Mutational analysis of a minibinder against a DUF2116 family zinc-ribbon protein

The target is a DUF2116 family Zn-ribbon domain-containing protein from Bacteroidota, with this sequence: METDALQPKRYCLYVGCGKALDPKMRKDAKFCNEQCKAAHHNPRRADTHPDIKKINKILLKNFLILGKALGNKEYVKKKREQIIKQGFNLDYYTHTHKDFIFCYRYGYHFKDEGYISIFIGFDSAVYKSMDS

The binding site spans several strands, adjoining loops and a helix near the target's C-terminus. The starting design is a helical minibinder of 88 residues: SENEREILEFARDVRRAIAAGDRRAIYELLREGQFSVMADDERTIYAYFALVRAFAASTPENTRELRRAAREFGRVARRVFRERRARQ

Modelled complex:
């Protein structure tokens, strides 16, 4: 094992790499290769936030399930088990208001035992009516 | 109940805002009122969405259908509450 006492190691600046640079490289080298340099200069890489990406994927799935259940209607009541069977995740949503839960434009509640009531939020209802 | 009172207040306030021609007030009342309405009877929910559609289709110069839909909402809500009390 090479010790730090002899020469400090230099590391690739690209967060997705981070490997030690070849000591034979120029003293001002910052990246392993052109691929790492190009990736570092892409400031919009979202892959550095895997927990956000995971949550957004769950929210998207919930959103699509609610949208399919609602269809072209403004309000529906469905059996809760049918929605759960499709993979709806009860733990993830965008916001709440009183007893209502929202996943983006879709609101829902569980007041009727065994059922889920799904509706389109007011702003989206106005916009949808204007498009018709 | 508290929710029934909120719905009736909402119905009254919407009709007043329509009469005043205050389209911003109508919009804000409809937005907030959805939460009381969605907790109640399906008939009241359907009347609410008919009111929203009438608002979206209305203009400051033509509020006939909006006024009709607001009155119909009030009638539906009161009928639902009357029937609920009769079952108790």
């Amino acid at each position: 094992m090479e010790t730090d006492a002899l020469q400090p190691k230099r590391y690739c600046l690209y967060v997705g790499c981070g490997k030690a640079l070849d000591p034979k490289m120029r003293k001002d080298a910052k990246f392993c290769n052109e691929q790492c340099k190009a990736a570092h200069h892409n400031p919009r890489r979202a892959d550095t936030h895997p927990d956000i990406k995971k949550i957004n994927k769950i929210l998207l799935k919930n959103f699509l399930i609610l949208g399919k259940a609602l269809g072209n209607k403004e309000y529906v009541k469905k059996k809760r088990e049918q929605i759960i069977k499709q993979g709806f995740n009860l733990d993830y949503y965008t916001h709440t208001h009183k007893d209502f839960i929202f996943c983006y434009r879709y609101g829902y509640h569980f007041k009727d035992e065994g059922y889920i009531s799904i509706f389109i939020g007011f702003d989206s209802a106005v916009y949808k009516s204007m498009d018709s | 109940s508290e929710n029934e009172r909120e719905i009736l207040e909402f119905a009254r306030d919407v009709r007043r805002a329509i009469a005043a021609g205050d389209r911003r007030a109508i919009y804000e009342l409809l937005r907030e009122g959805q939460f009381s309405v969605m907790a109640d009877d399906e008939r009241t929910i359907y009347a609410y969405f008919a009111l929203v559609r009438a608002f979206a289709a209305s203009t400051p110069e033509n509020t006939r259908e909006l006024r009709r839909a607001a009155r119909e909402f009030g009638r539906v809500a009161r009928r639902v509450f009357r029937e609920r009390r009769a079952r108790q």

On binder helix 2, Tyr27, Leu30, Arg31 and Gln34 gather around target Phe122, while Phe35 and Met38 cover an aromatic patch formed by target His97, Phe100, Phe102 and Phe119. Binder helix 3 runs from target Tyr75 to Val126. All structures and binding effects described here are computational predictions, which only experiments could confirm.

Trial 1 combines the binder mutations Arg31→Tyr and Val52→Trp, and predicted binding is reduced. Tyr31 still touches target Phe122 but, being neutral, cannot keep the salt bridge to Asp123. The bulky Trp52 stays on target Phe122 and exchanges Ala125 and Val126 for Ile120 and Gly121. Either change could be responsible, and neither is kept.

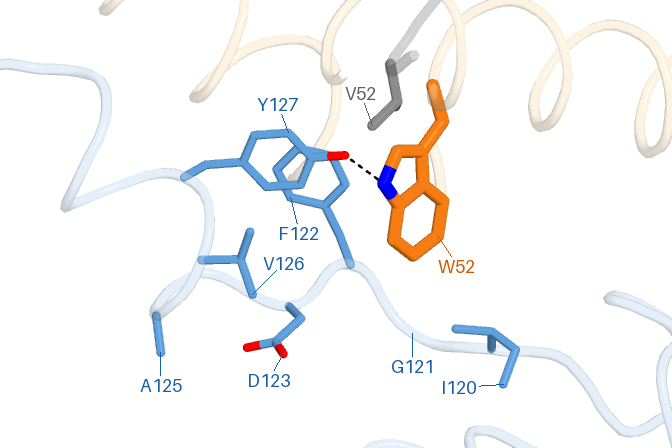
Val52→Trp beside target Ile120, Gly121, Phe122 and Val126, with the old side chain in gray, the new one in orange and target residues in blue. Only one of the repeated predictions is pictured each time, with dashes for its possible hydrogen bonds; the text goes by what most predictions agree on, which may be fewer bonds.

In trial 2, Val52→Tyr, Arg53→His and Ala56→Phe give a much poorer predicted binder. The complex cannot be modelled reliably, so the new contacts are unknown. Previously, Val52 lay against target Phe122, Ala125 and Val126, and Arg53 paired with target Glu74. Crowding by the new rings and loss of that charge pair are plausible causes.

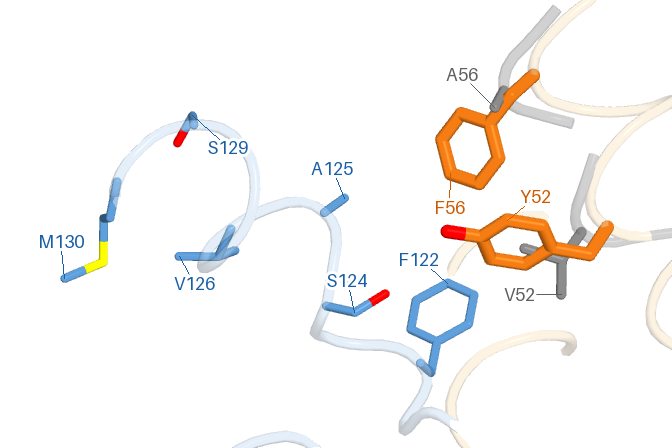
Val52→Tyr and Ala56→Phe with target Phe122, Ala125, Val126, Ser129 and Met130.

Trial 3 introduces Tyr27→Asn, Ala39→Leu and Ile45→Phe, which together are predicted to impair binding severely. The original residues met target Phe122, Phe100 and Tyr75, respectively. Shortening the first and enlarging the others may spoil the fit, but there is no dependable structure to show this.

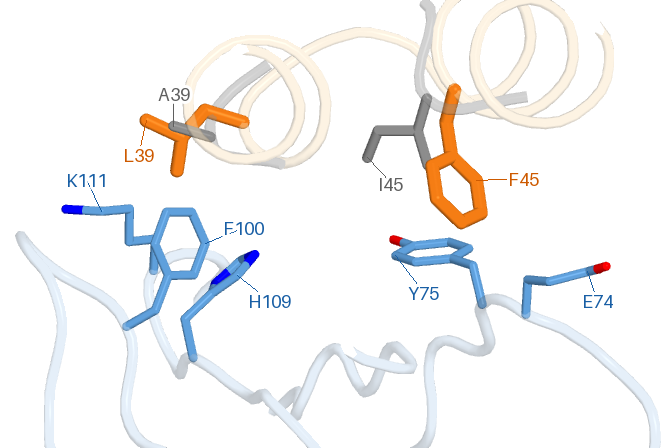
Ala39→Leu and Ile45→Phe near target Tyr75, Phe100 and Lys111.

With Leu30→Met and Phe55→Tyr in trial 4, predicted binding is improved, and this becomes the best design so far. Met30 contacts target Phe122 as leucine did, and its flexible, unbranched chain may follow the ring more closely. Tyr55 grazes target Val126, whereas phenylalanine had no persistent contact. The contributions cannot be separated.

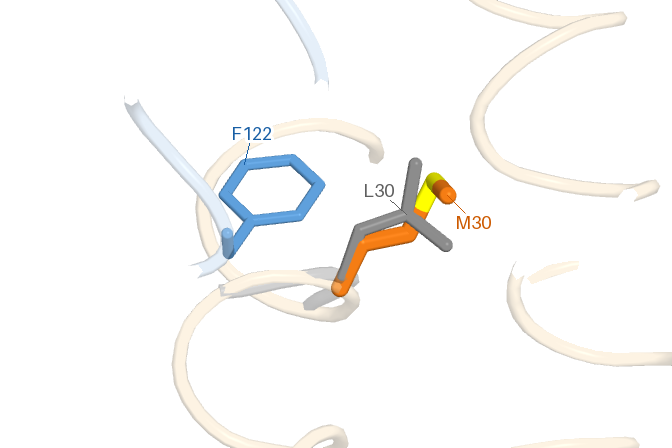
Leu30→Met beside target Phe122, with the old binder superimposed on the new pose.

Trial 5 adds Gln34→Phe, Met38→Gln and Val52→Ile, and predicted binding is greatly reduced. Phe34 lies over target Phe119, Gly121 and Phe122 but lacks glutamine's hydrogen bond to the target backbone, while Ile52 keeps valine's partners. Gln38 puts a polar amide against target Phe100 and Phe119, probably a poor substitute for methionine, and this position's backbone hydrogen bond to target His109 disappears. The set is discarded.

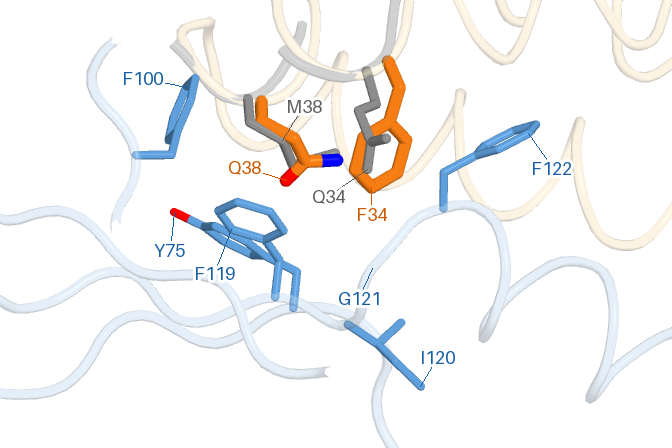
Gln34→Phe and Met38→Gln with target Phe100, Phe119, Gly121 and Phe122.

Tyr27→Arg, alone in trial 6, is predicted to improve binding and is carried forward. Arginine keeps the contact with target Phe122 but loses tyrosine's hydrogen bond to Asp123, and binder Tyr55 settles against target Phe122 and Val126. A positive charge near the acidic Asp123 may help, although no salt bridge from Arg27 appears in this model.

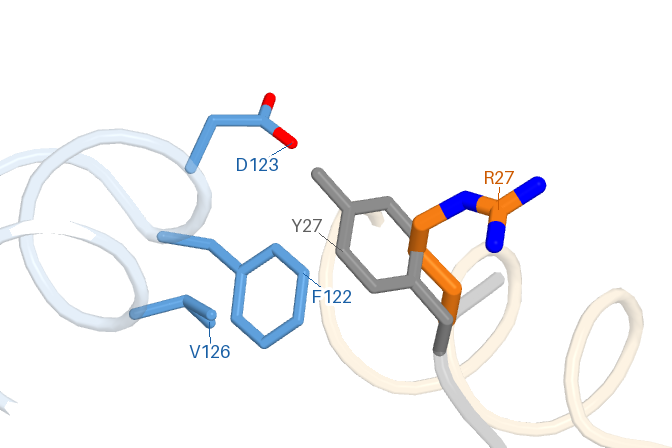
Tyr27→Arg next to target Phe122, Asp123 and Val126.

Trial 7 makes Ser1→Asn, Gln34→Phe and Val52→Ile, yielding a better predicted binder that becomes the best design so far. Residue 1 has no lasting target contact. Phe34 gives up hydrogen bonds to the backbone of target Ile120 and Phe122 and lays a ring over Phe119, Gly121 and Phe122. Ile52 adds a little bulk against target Phe122, Ala125 and Val126. Elsewhere, binder Arg27 gains a salt bridge to target Asp123, and binder Ala56 meets target Ser129 and Met130. The contrast with trial 5 suggests that Met38→Gln was the liability there, although residues 1 and 27 also differ.

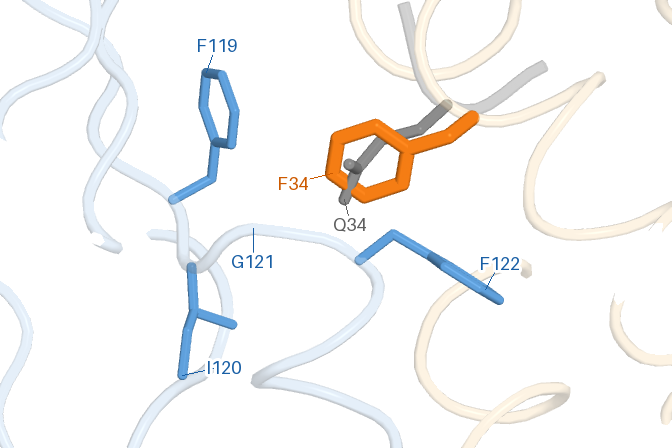
Gln34→Phe alongside target Phe119, Ile120, Gly121 and Phe122.

After Thr63→Leu in trial 8, predicted binding is essentially unchanged. Neither side chain at this helix 4 position engages the target, and the mutation is not retained.

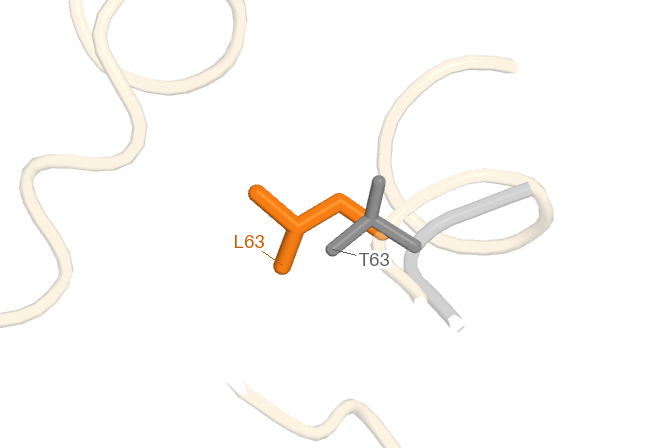
Thr63→Leu, with no target residue near enough to be shown.

In trial 9, Tyr46→Val and Phe49→Leu are predicted to impair binding strongly. Both original rings rested on target Tyr75, and Phe49 also reached target Glu74 and Ala125. Val46 loses contact and Leu49 keeps only Glu74, suggesting that the smaller side chains cover this surface poorly. The salt bridge from binder Glu42 to target Lys77 is also lost.

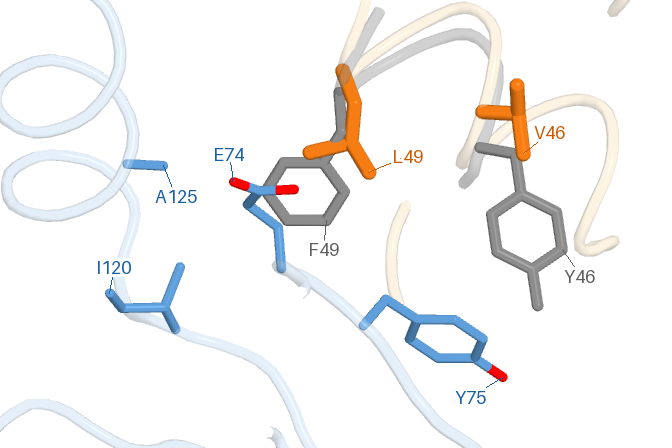
Phe49→Leu and Tyr46→Val with target Glu74, Tyr75, Ile120 and Ala125.

Trial 10 pairs Asn62→Asp with Thr63→Asn and produces a far poorer predicted binder. These positions, where a loop enters helix 4, have no stable target contact before or after, so direct contacts do not explain the result. An indirect effect is possible, since binder Glu42 loses its salt bridge to target Lys77 and binder Phe49 leaves target Tyr75.

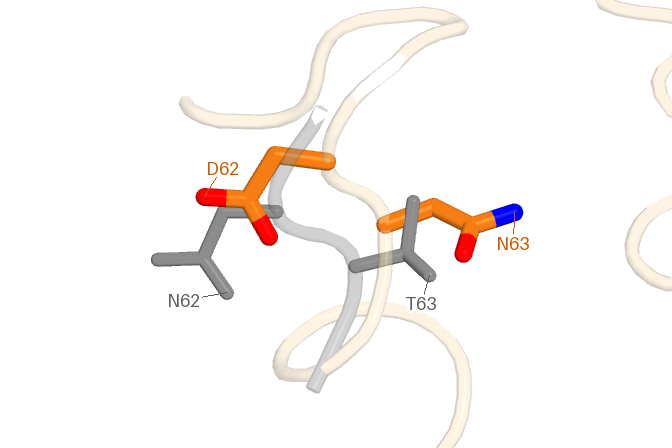
Asn62→Asp and Thr63→Asn, with no target residue within drawing distance.

Predicted binding is sharply reduced by Arg31→Ile, Tyr46→Ile and Ile52→Leu in trial 11. Ile31 stays on target Phe122 but forfeits the salt bridge to Asp123, and Ile46 no longer reaches target Tyr75. Binder Glu42 again loses its pairing with target Lys77. Leu52 keeps isoleucine's partners, which makes the other mutations the likelier causes.

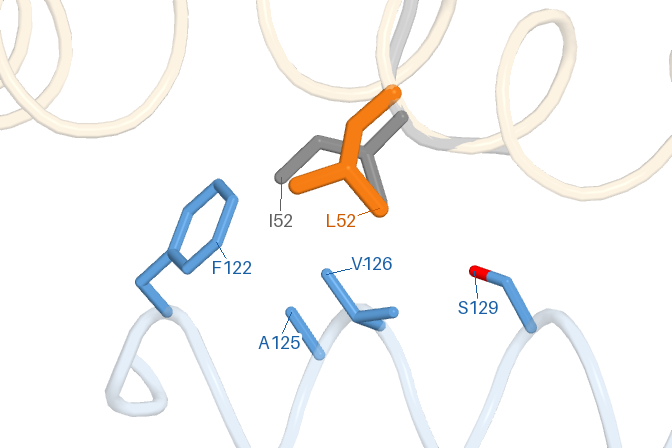
Ile52→Leu facing target Phe122, Ala125, Val126 and Ser129.

Trial 12, with Ile45→Thr, Ile52→Ala and Ala56→Leu, gives a much poorer predicted binder. Thr45 still touches target Tyr75, but Ala52 falls short of target Phe122, Ala125 and Val126. Leu56 meets target Val126 in place of Ser129 and Met130. Extra bulk at 56 apparently does not make up for the packing removed one turn earlier.

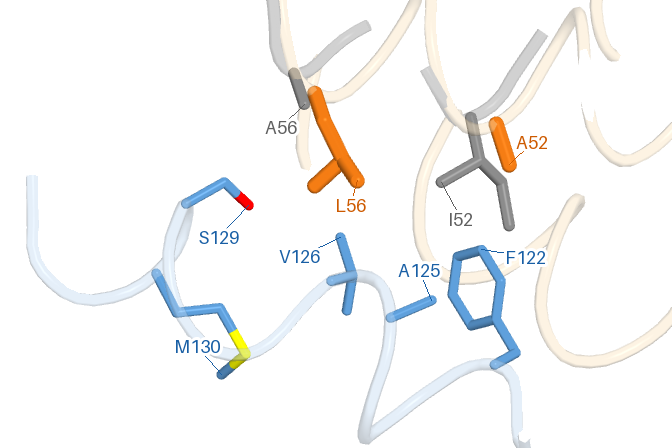
Ala56→Leu and Ile52→Ala with target Phe122, Ala125, Val126, Ser129 and Met130.

In trial 13, Met30→Leu, Phe34→Glu and Tyr46→Pro are predicted to impair binding. Leu30 remains on target Phe122, and Glu34 retains the ring's neighbours while hydrogen bonding to the Phe122 backbone. Pro46 loses target Tyr75 and may distort helix 3, consistent with binder Phe49 leaving Tyr75 and binder Ala56 leaving target Ser129 and Met130.

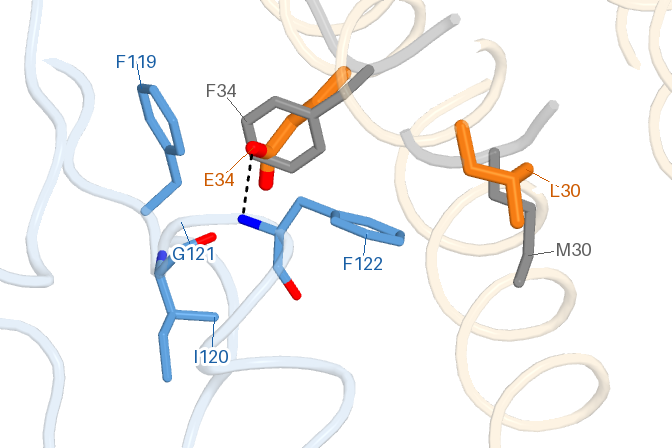
Phe34→Glu and Met30→Leu near target Phe119, Ile120, Gly121 and Phe122.

Trial 14 tests Phe34→Thr with Tyr55→Trp, and predicted binding is greatly reduced. The binder's placement is too uncertain to assign new contacts. Threonine probably covers less of target Phe119, Gly121 and Phe122 than the ring did, and tryptophan may fit badly where Tyr55 only brushed target Val126 and Met130.

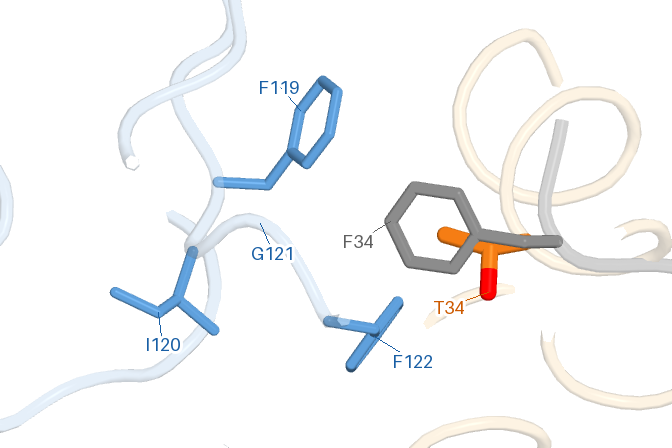
Phe34→Thr with target Phe119, Ile120, Gly121 and Phe122.

Tyr46→Arg and Tyr48→Phe in trial 15 leave predicted binding about the same and are not adopted. Arg46 preserves the contact with target Tyr75 that valine, isoleucine and proline lost, suggesting that a long side chain can stand in for the ring. Position 48 gives up only a marginal contact with target Phe122.

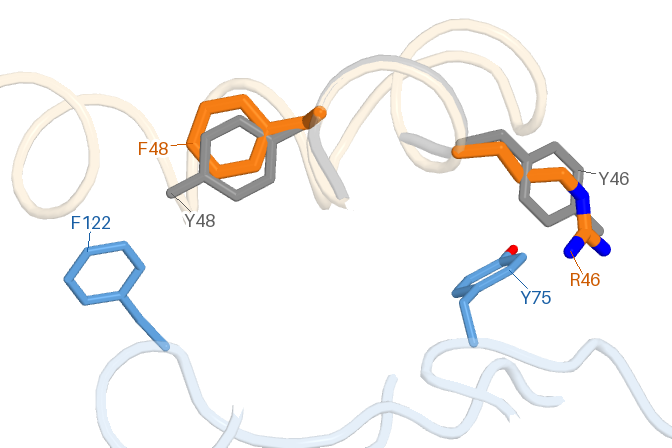
Tyr46→Arg and Tyr48→Phe with target Tyr75 and Phe122.

The single mutation of trial 16, Phe35→Ser, is predicted to impair binding. Phenylalanine sat against target His97, Phe100 and Phe102, whereas serine hydrogen bonds to His97 and touches target Lys98. The new polar contact seems insufficient to replace a ring in this aromatic cluster.

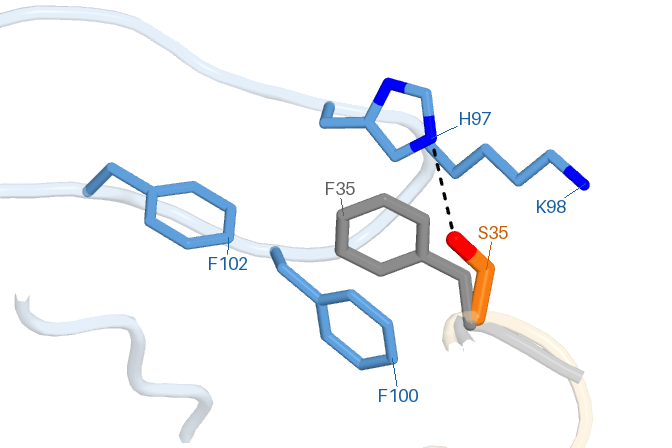
Phe35→Ser beside target His97, Lys98, Phe100 and Phe102.

Trial 17 combines Arg31→Tyr and Ala56→Phe, and the result is a far poorer predicted binder. Tyr31 keeps target Phe122 but loses the salt bridge to Asp123, and binder Arg27 parts from both. Phe56 adds target Val126 to alanine's contacts. Lost charge pairing may outweigh that gain, or the larger ring may shift the binder.

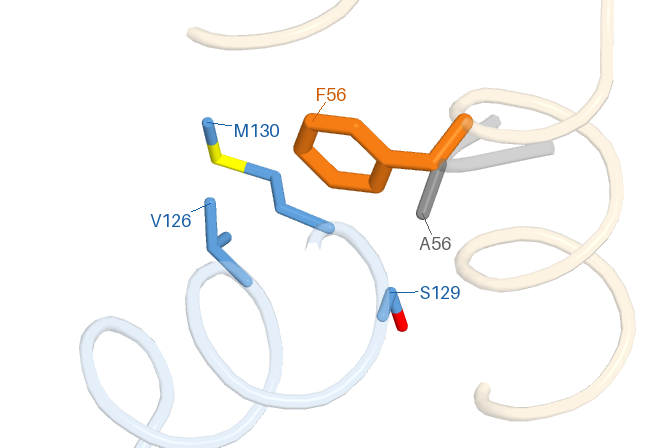
Ala56→Phe next to target Val126, Ser129 and Met130.

With Phe35→His and Phe49→Arg in trial 18, predicted binding is severely reduced. No trustworthy arrangement of the complex emerges. Phe35 had occupied the target's aromatic patch, and Phe49 had spanned target Glu74, Tyr75 and Ala125, so the more polar replacements plausibly weaken packing on both binder helices.

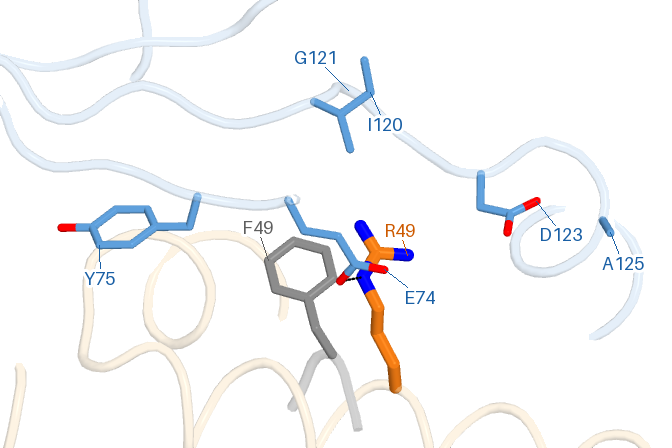
Phe49→Arg with target Glu74, Tyr75, Ile120 and Ala125.

The best design overall comes from trial 7 and is a far better predicted binder than the start, with a confidently modelled interface. It carries Ser1→Asn, Tyr27→Arg, Leu30→Met, Gln34→Phe, Val52→Ile and Phe55→Tyr.

Its sequence is: NENEREILEFARDVRRAIAAGDRRAIRELMREGFFSVMADDERTIYAYFALIRAYAASTPENTRELRRAAREFGRVARRVFRERRARQ

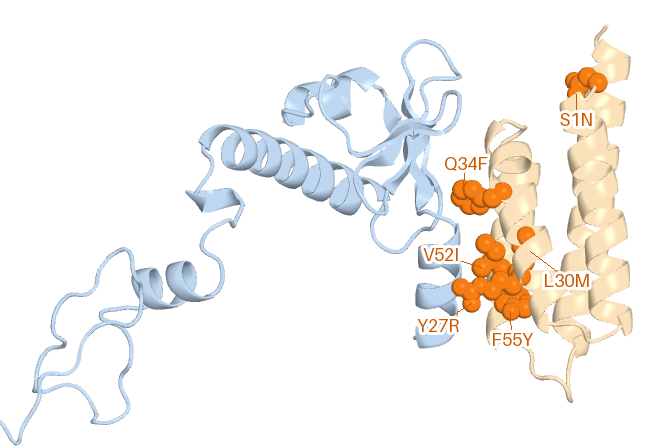
The whole final complex, with the target in pale blue, the binder in pale orange and side chains that differ from the start as orange spheres.

The predictions favor a binder that surrounds target Phe122 with hydrophobic side chains: methionine at 30, phenylalanine at 34 and a medium-sized aliphatic residue such as isoleucine at 52. Arginines at binder positions 27 and 31 suit the rim, where they can lie against that ring and pair with target Asp123. The aromatic patch around target Phe100 is best served, among the residues tried, by binder Phe35 and Met38. Around target Tyr75, the models favor binder Ile45, Phe49 and a long side chain, tyrosine or arginine, at 46. Salt bridges from binder Glu42 and Arg53 to target Lys77 and Glu74, respectively, flank this packing.

The predictions disfavor removing the charge at binder position 31, placing polar residues at 35 or 38, shortening 46, replacing the ring at 49, making 52 very small or aromatic, and enlarging 56. Even mutations outside the interface, as at 62 and 63 together, can be costly. Of the interface preferences, only arginine over tyrosine at 27 and phenylalanine over serine at 35 rest on single mutations; the others are inferred from combined mutations and modelled contacts.